# Mutating a helical minibinder against a peptidase M23 protein

The starting design was a 67-residue minibinder that laid two helices across a bacterial peptidase M23 domain-containing protein. All structures and outcomes here came from computation rather than experiment.

Target sequence: MDGRPQYPLTRTESIACGHWDKNSQDYPYFGAPRSRNTRNHAGVDIYPAGGAGSPVKALADGVILKIAPFYTRANGEVTYGVLVDHADFVANYAELEKPEITVSAAIKQGEAIGRVSGTRQLHFELYTKGTTDWLQWYGKQPDNLLDPTDMLVKLLYPNAASPGKSDGMAAESYSKTPAN

Starting design: MNVEALDLNSPEEFERMLKELRERVRRAFRRYKESGGAPAAHKEWAQADKEYYIVKYRYRRWLAENA

Folding the sequences together gives this model.
Amino acid sequence: MDGRPQYPLTRTESIACGHWDKNSQDYPYFGAPRSRNTRNHAGVDIYPAGGAGSPVKALADGVILKIAPFYTRANGEVTYGVLVDHADFVANYAELEKPEITVSAAIKQGEAIGRVSGTRQLHFELYTKGTTDWLQWYGKQPDNLLDPTDMLVKLLYPNAASPGKSDGMAAESYSKTPAN
Amino acid sequence: MNVEALDLNSPEEFERMLKELRERVRRAFRRYKESGGAPAAHKEWAQADKEYYIVKYRYRRWLAENA
């Protein structure tokens, strides 16, 4: 499977990034309100069947750009993000346990990046080619921040998304999906 | 259910089905969260999620072909 992205979790994972109205109590989707509507969800949350400790794998070949704390949970657990340059896009694999990998390392598609932390979800962010750091979304959506939903759905449910018309669109070709 | 076999031929039919499927996803996700992540609840949510996206993408293709 040369260069084709691979879904980062096992096939039994779910993407809770469906079409939710703004009054929904479920906020895993891209653009969901945070912090009393002062911040927006910069990615999507993906819930593996195995929960905490579930392995997270690289979508494609790439180079590790950054490994750093992402946020600290109320119980004191420090979660981590791993930013990977996949050439046509940059992805942040976040809410991980402390990863064992190192910055500047090459990584191959399907190779382990880390494991889902005690949050029991992978927080996944998508950025345009050339991005060098993840960000927080306050106010206007940053120009380099992309909605990963369609890419992830196509990887997770390939027959549903493109039963004969699949494409491997680059991250910069994905639209900035409106908040739902 | 086999959502791909549903006889959907108008925006009204698609939108009605999508509304129902979205509510099923919402309800399944709530059960999953309330269960503390129970495997059976996760499986039910994953199935509802899949069915929703099958119909959603079918509607997108239908619109491109019929609009």

Binder helix 1 rested on target loops, with F29 and Y32 against target Y47. Helix 2 ran from that same loop, which its H42 held, to a helical surface around target V153 and A160.

## Y32K and E65D

Binder Y32 lay against target Y47, while E65, at the end of helix 2, had no stable partner. Predicted affinity fell sharply. K32 lost the contact and D65 only grazed target K165, so the likely cost was the broken aromatic pairing.

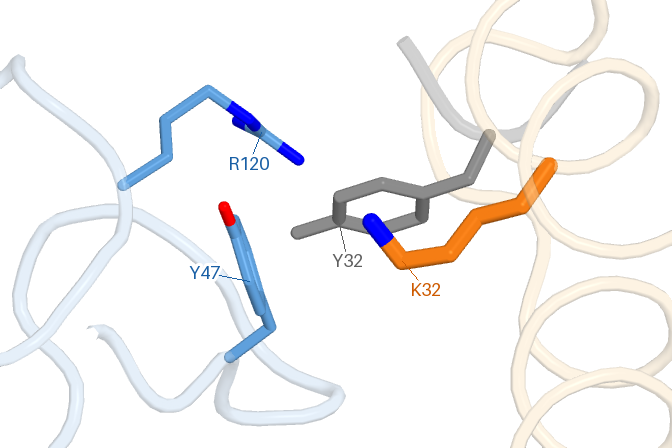
Y32K near target Y47 and R120, with the old side chain gray, the new one orange and target residues blue. Dashes in these pictures mark polar contacts in a single prediction; only those that persist from model to model count as bonds in the text.

## K50G and K56I

In helix 2, K50 leaned on target Y157 and K56 made no lasting contact. The mutant scored far below the starting design. G50 scarcely reached Y157, and I56 merely brushed target H19. Glycine probably both removed packing and loosened the helix.

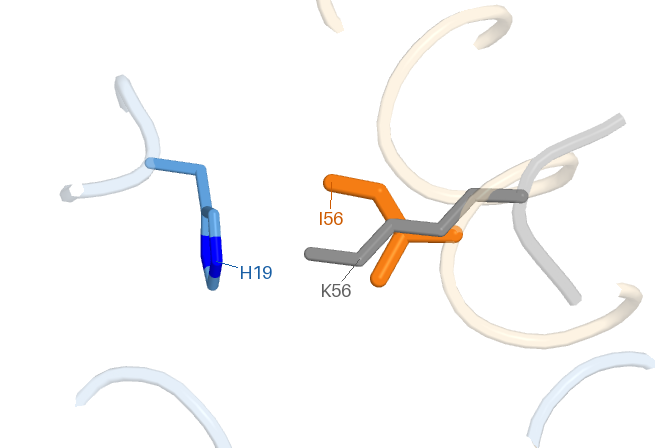
K56I beside target H19.

## H42R and E65D

Binder H42 touched target E13, P48 and A49 and hydrogen-bonded to the backbone of Y47 and A49; binder E65 was free. The modelled interface deteriorated greatly. R42 bonded to the target backbone at E13 and Y47 but lost P48 and the A49 bond, suggesting that a compact ring suited this loop better.

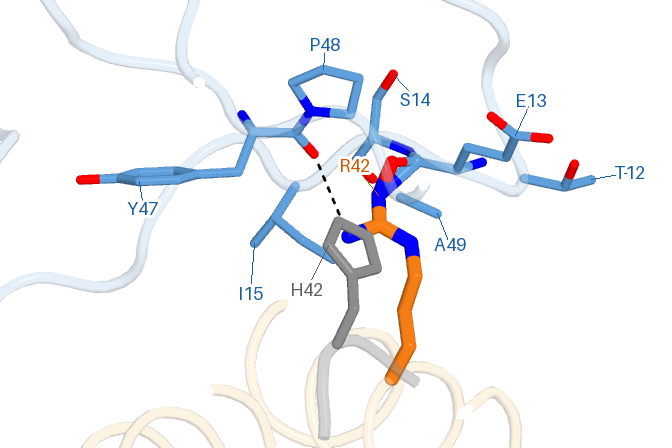
H42R among target E13, Y47, P48 and A49.

## R22H and Y53L

R22 in helix 1 touched target H19, while Y53 in helix 2 covered target V153 and Y157 and bonded to the G18 backbone. The pair was predicted to be neutral and was not kept. H22 bonded to the target backbone at C17 and H19, and L53 packed against target C17, V153 and Y157. These contacts may have offset the lost bonds to G18 and from binder D49 to Y157.

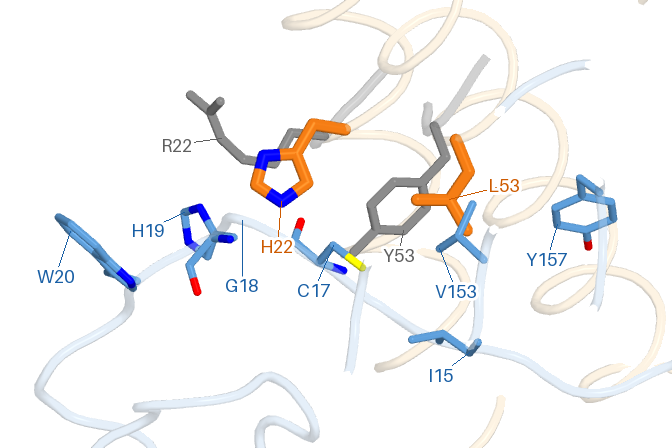
R22H and Y53L with target C17, H19, V153 and Y157.

## D49H and Y53W

Midway along helix 2, D49 hydrogen-bonded to target Y157, which binder Y53 also touched. Predicted affinity rose, and this mutant became the running best. H49 kept that bond, packed against target I15 and A16 and bonded to the A16 backbone. W53 spanned target T149, V153 and Y157, and the binder K50 backbone gained a bond to Y157. The larger side chains plausibly filled the site better, though neither was tested alone.

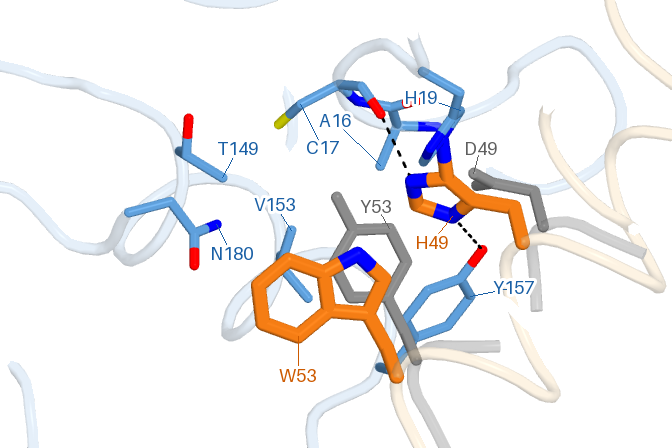
D49H and Y53W with target A16, T149, V153 and Y157.

## E4Y and W45F

E4 sat in a binder loop without a partner, and W45 in helix 2 touched target I15 and Y47. The modelled interface improved, so both mutations joined the running best. Y4 made no stable contact, while F45 met target W20 and Y47. The smaller ring may have nested better among these aromatics, but its effect was not isolated.

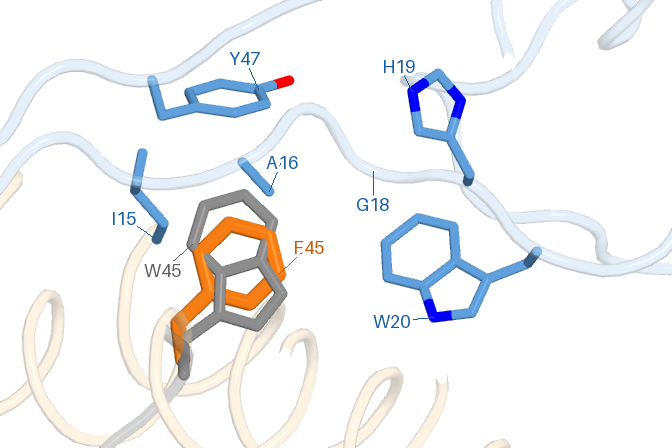
W45F near target I15, W20 and Y47.

## R22M and V25S

On helix 1, R22 now skimmed target W20 and D21, and V25 rested on W20. Predicted affinity was essentially unchanged, and the running best stood. M22 only brushed target H19 and S25 hardly reached W20, suggesting that this edge contributed little.

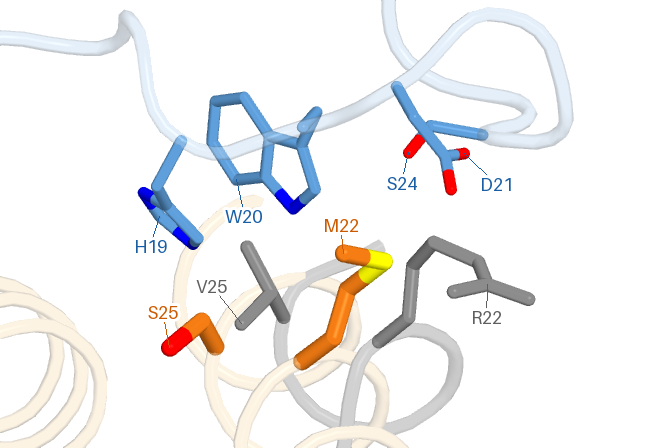
R22M and V25S near target H19, W20 and D21.

## H49E and W53F

Binder H49 bonded to target Y157 and the backbone of C17 and H19; binder W53 covered target H19, T149, V153 and Y157. The mutations were predicted to be deleterious. The binder shifted, E49 bonded to the target backbone at I15 and A16, and neither new residue held Y157. Releasing that tyrosine was a likely cause.

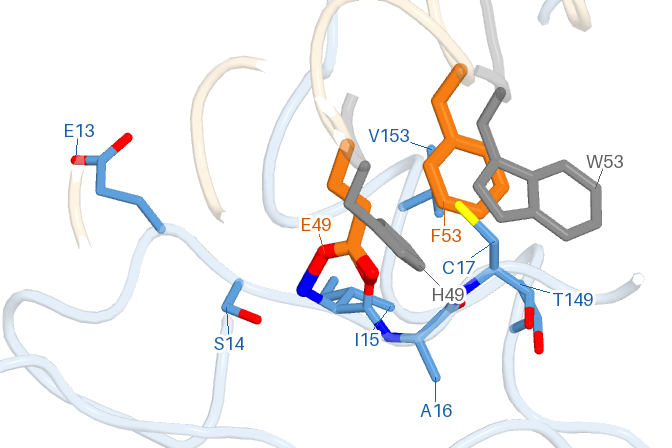
H49E and W53F with target I15, A16, T149 and V153.

## K33D and W53H

K33 in helix 1 lightly touched target Y47 and Q121, whereas W53 lay broadly across the V153 patch. Predicted affinity was much lower. In a shifted pose, D33 had no partner and H53 retained only target V153 and Y157. A smaller, more polar ring probably covered this surface poorly, although the charge reversal could also have mattered.

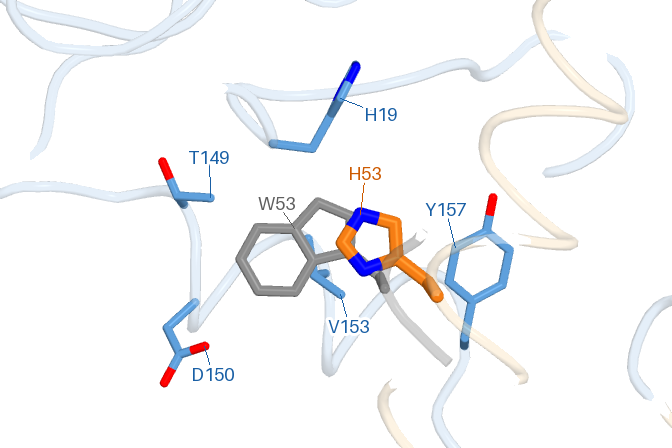
W53H with target H19, T149, V153 and Y157.

## Y57F and R60Y

Late in helix 2, Y57 contacted target V153, K154, A160 and A161, and R60 formed a salt bridge with target D150. This mutant scored level with the running best and was set aside. F57 kept the packing while Y60 found no partner, so both hydroxyl and salt bridge appeared dispensable.

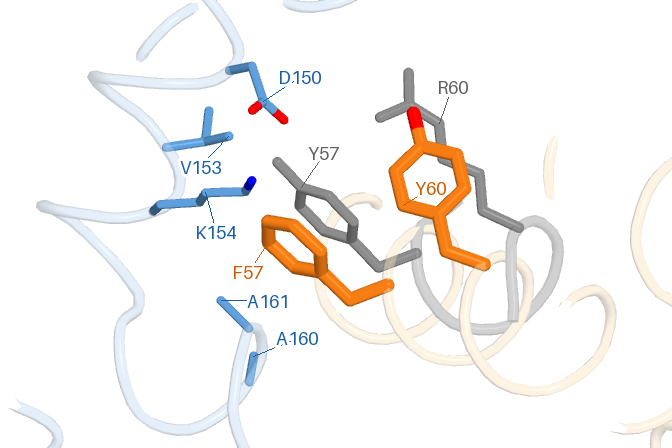
Y57F and R60Y near target D150, V153 and A160.

## H49D and Y57F

Binder H49 linked the target's C17 loop to Y157, and binder Y57 lay over target V153 and A160. Predicted affinity held steady, and neither mutation was kept. D49 still bonded to Y157, F57 packed as before, and binder R22 gained a bond to the target H19 backbone. This hinted that the earlier gain owed more to W53 than to H49.

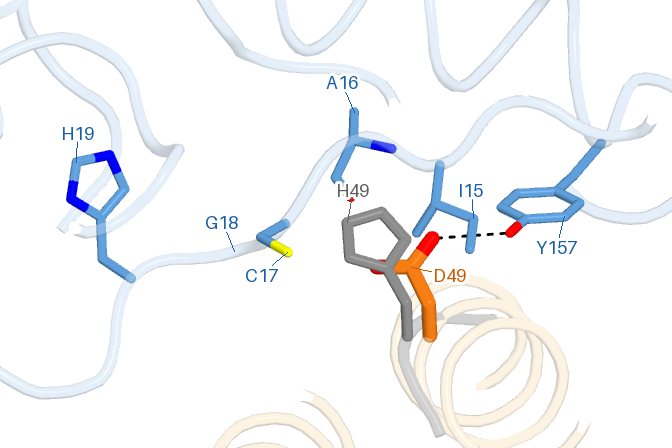
H49D with target I15, C17, H19 and Y157.

## H49W and R61M

Binder H49 hydrogen-bonded to target C17, H19 and Y157. Near the end of helix 2, R61 bonded to the target A160 backbone and touched P163. Predicted affinity fell steeply. W49 packed against target I15, A16 and Y157 without hydrogen bonds, and M61 disengaged. Y157 also lost its bond to binder K50 and its contact with W53, perhaps through crowding by the new indole.

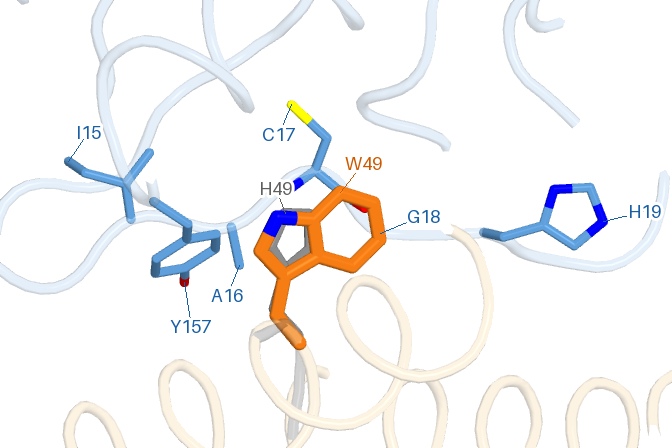
H49W among target I15, A16 and Y157.

## Y32L and H42R

Binder Y32 and H42 both touched target Y47, with H42 also bonding to that loop's backbone. The pair was predicted to be strongly deleterious. The binder could not be placed reliably, so no contacts explained the result, though it echoed the earlier losses involving these positions.

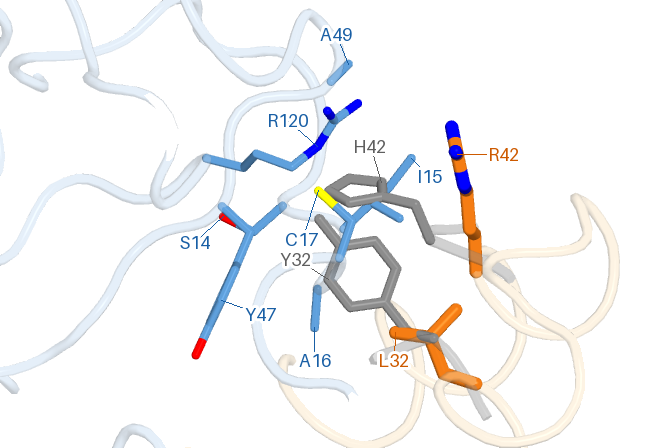
Y32L and H42R near target I15, Y47 and A49.

## F29M and Y57F

F29 in helix 1 contacted target W20, P28 and Y47, while binder Y57 covered the V153 and A160 patch. The modelled interface was about as good, and the running best stayed. M29 kept only P28, and F57 preserved its packing. A new contact between binder K33 and Y47 may have compensated.

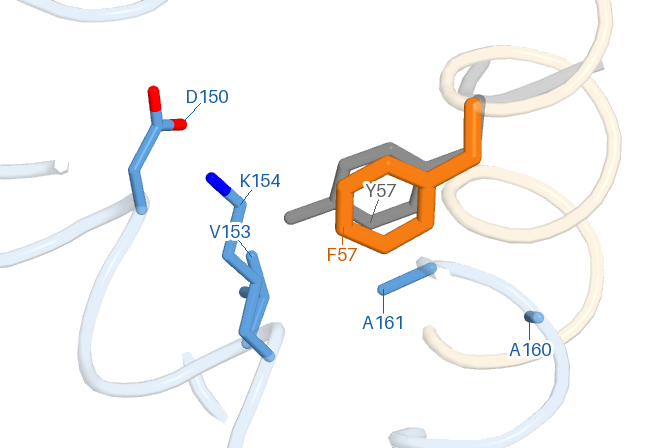
Y57F over target V153, K154, A160 and A161.

## A46V and Y52W

In helix 2, A46 just reached target I15 and Y157, and Y52 grazed target H19. The mutant scored below the running best. V46 now packed against target S14 and W52 against target C17, but the binder K50 backbone lost its bond to Y157. Added bulk may have disturbed the helix's seating.

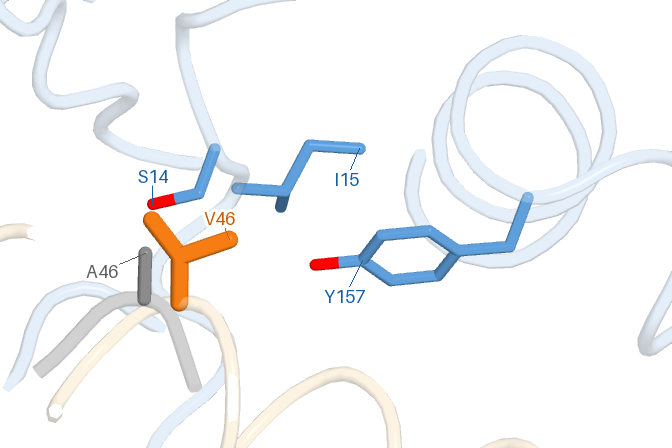
A46V near target S14, I15 and Y157.

## Y57L and R61L

Binder Y57 and R61 both engaged target A160, through packing and a backbone hydrogen bond respectively. These mutations were predicted to be neutral and were not retained. L57 touched target V153 and A160, L61 touched target A161, and binder I54 gained target Y157 and A160. Hydrophobic packing apparently sufficed here.

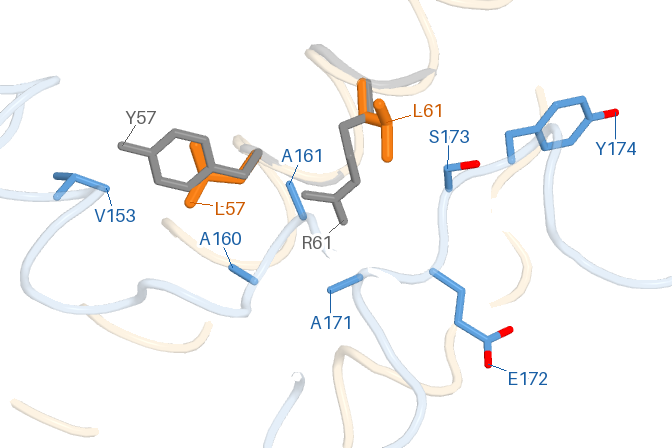
Y57L and R61L near target V153, A160 and A161, with the old binder laid onto the new pose.

## H42V and R61W

Binder H42 bonded to the target backbone at Y47 and A49, as binder R61 did at A160. Predicted affinity was lower. V42 touched only A49, and W61 only target P163. Since R61 had been replaced without net cost in the previous mutant, the lost histidine contacts were the likelier cause.

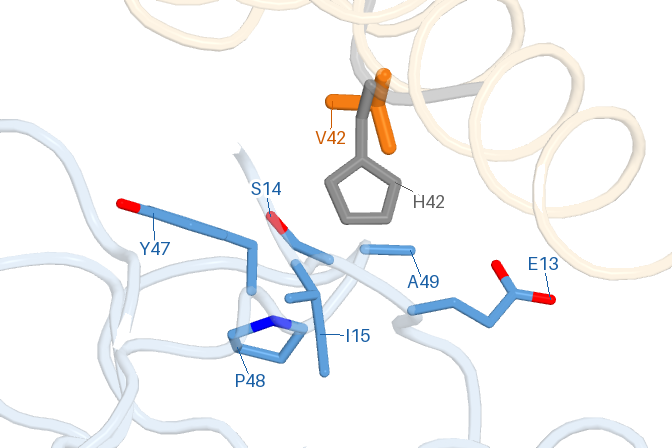
H42V beside target Y47, P48 and A49.

## The design with E4Y, W45F, D49H and Y53W

The best design overall carried these four mutations. Its interface was modelled with confidence, and its predicted affinity was far higher than at the start.

Final design: MNVYALDLNSPEEFERMLKELRERVRRAFRRYKESGGAPAAHKEFAQAHKEYWIVKYRYRRWLAENA

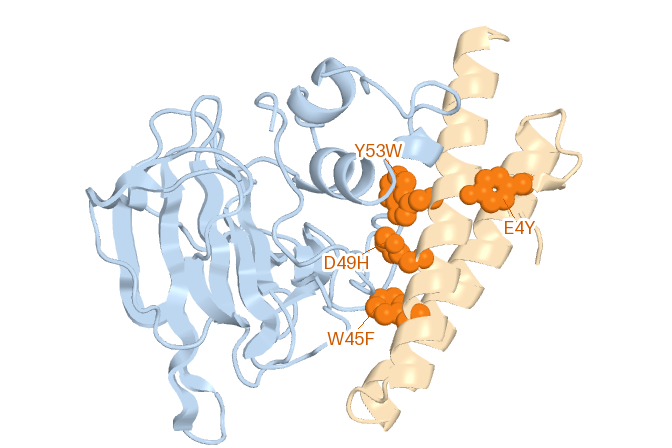
The final complex, with the target pale blue, the binder pale orange and the mutated side chains as orange spheres.

Around target Y47 and W20, the predictions favored histidine at binder position 42 to bond to the loop backbone, with tyrosine at 32 and phenylalanine at 45 for aromatic packing. Around target V153 and Y157, they favored tryptophan at binder position 53, a compact side chain at 49 that could bond to Y157 (histidine or aspartate), and K50 held against that tyrosine. Position 57 accepted aromatic or aliphatic packing, and 22, 25, 29, 60 and 61 tolerated some change.

Because the mutations came in pairs, these assignments remained inferences. With that caution, the predictions argued against replacing binder H42 or Y32, and against glycine at 50, a small polar ring at 53, glutamate or tryptophan at 49, and added bulk at 46 and 52 together.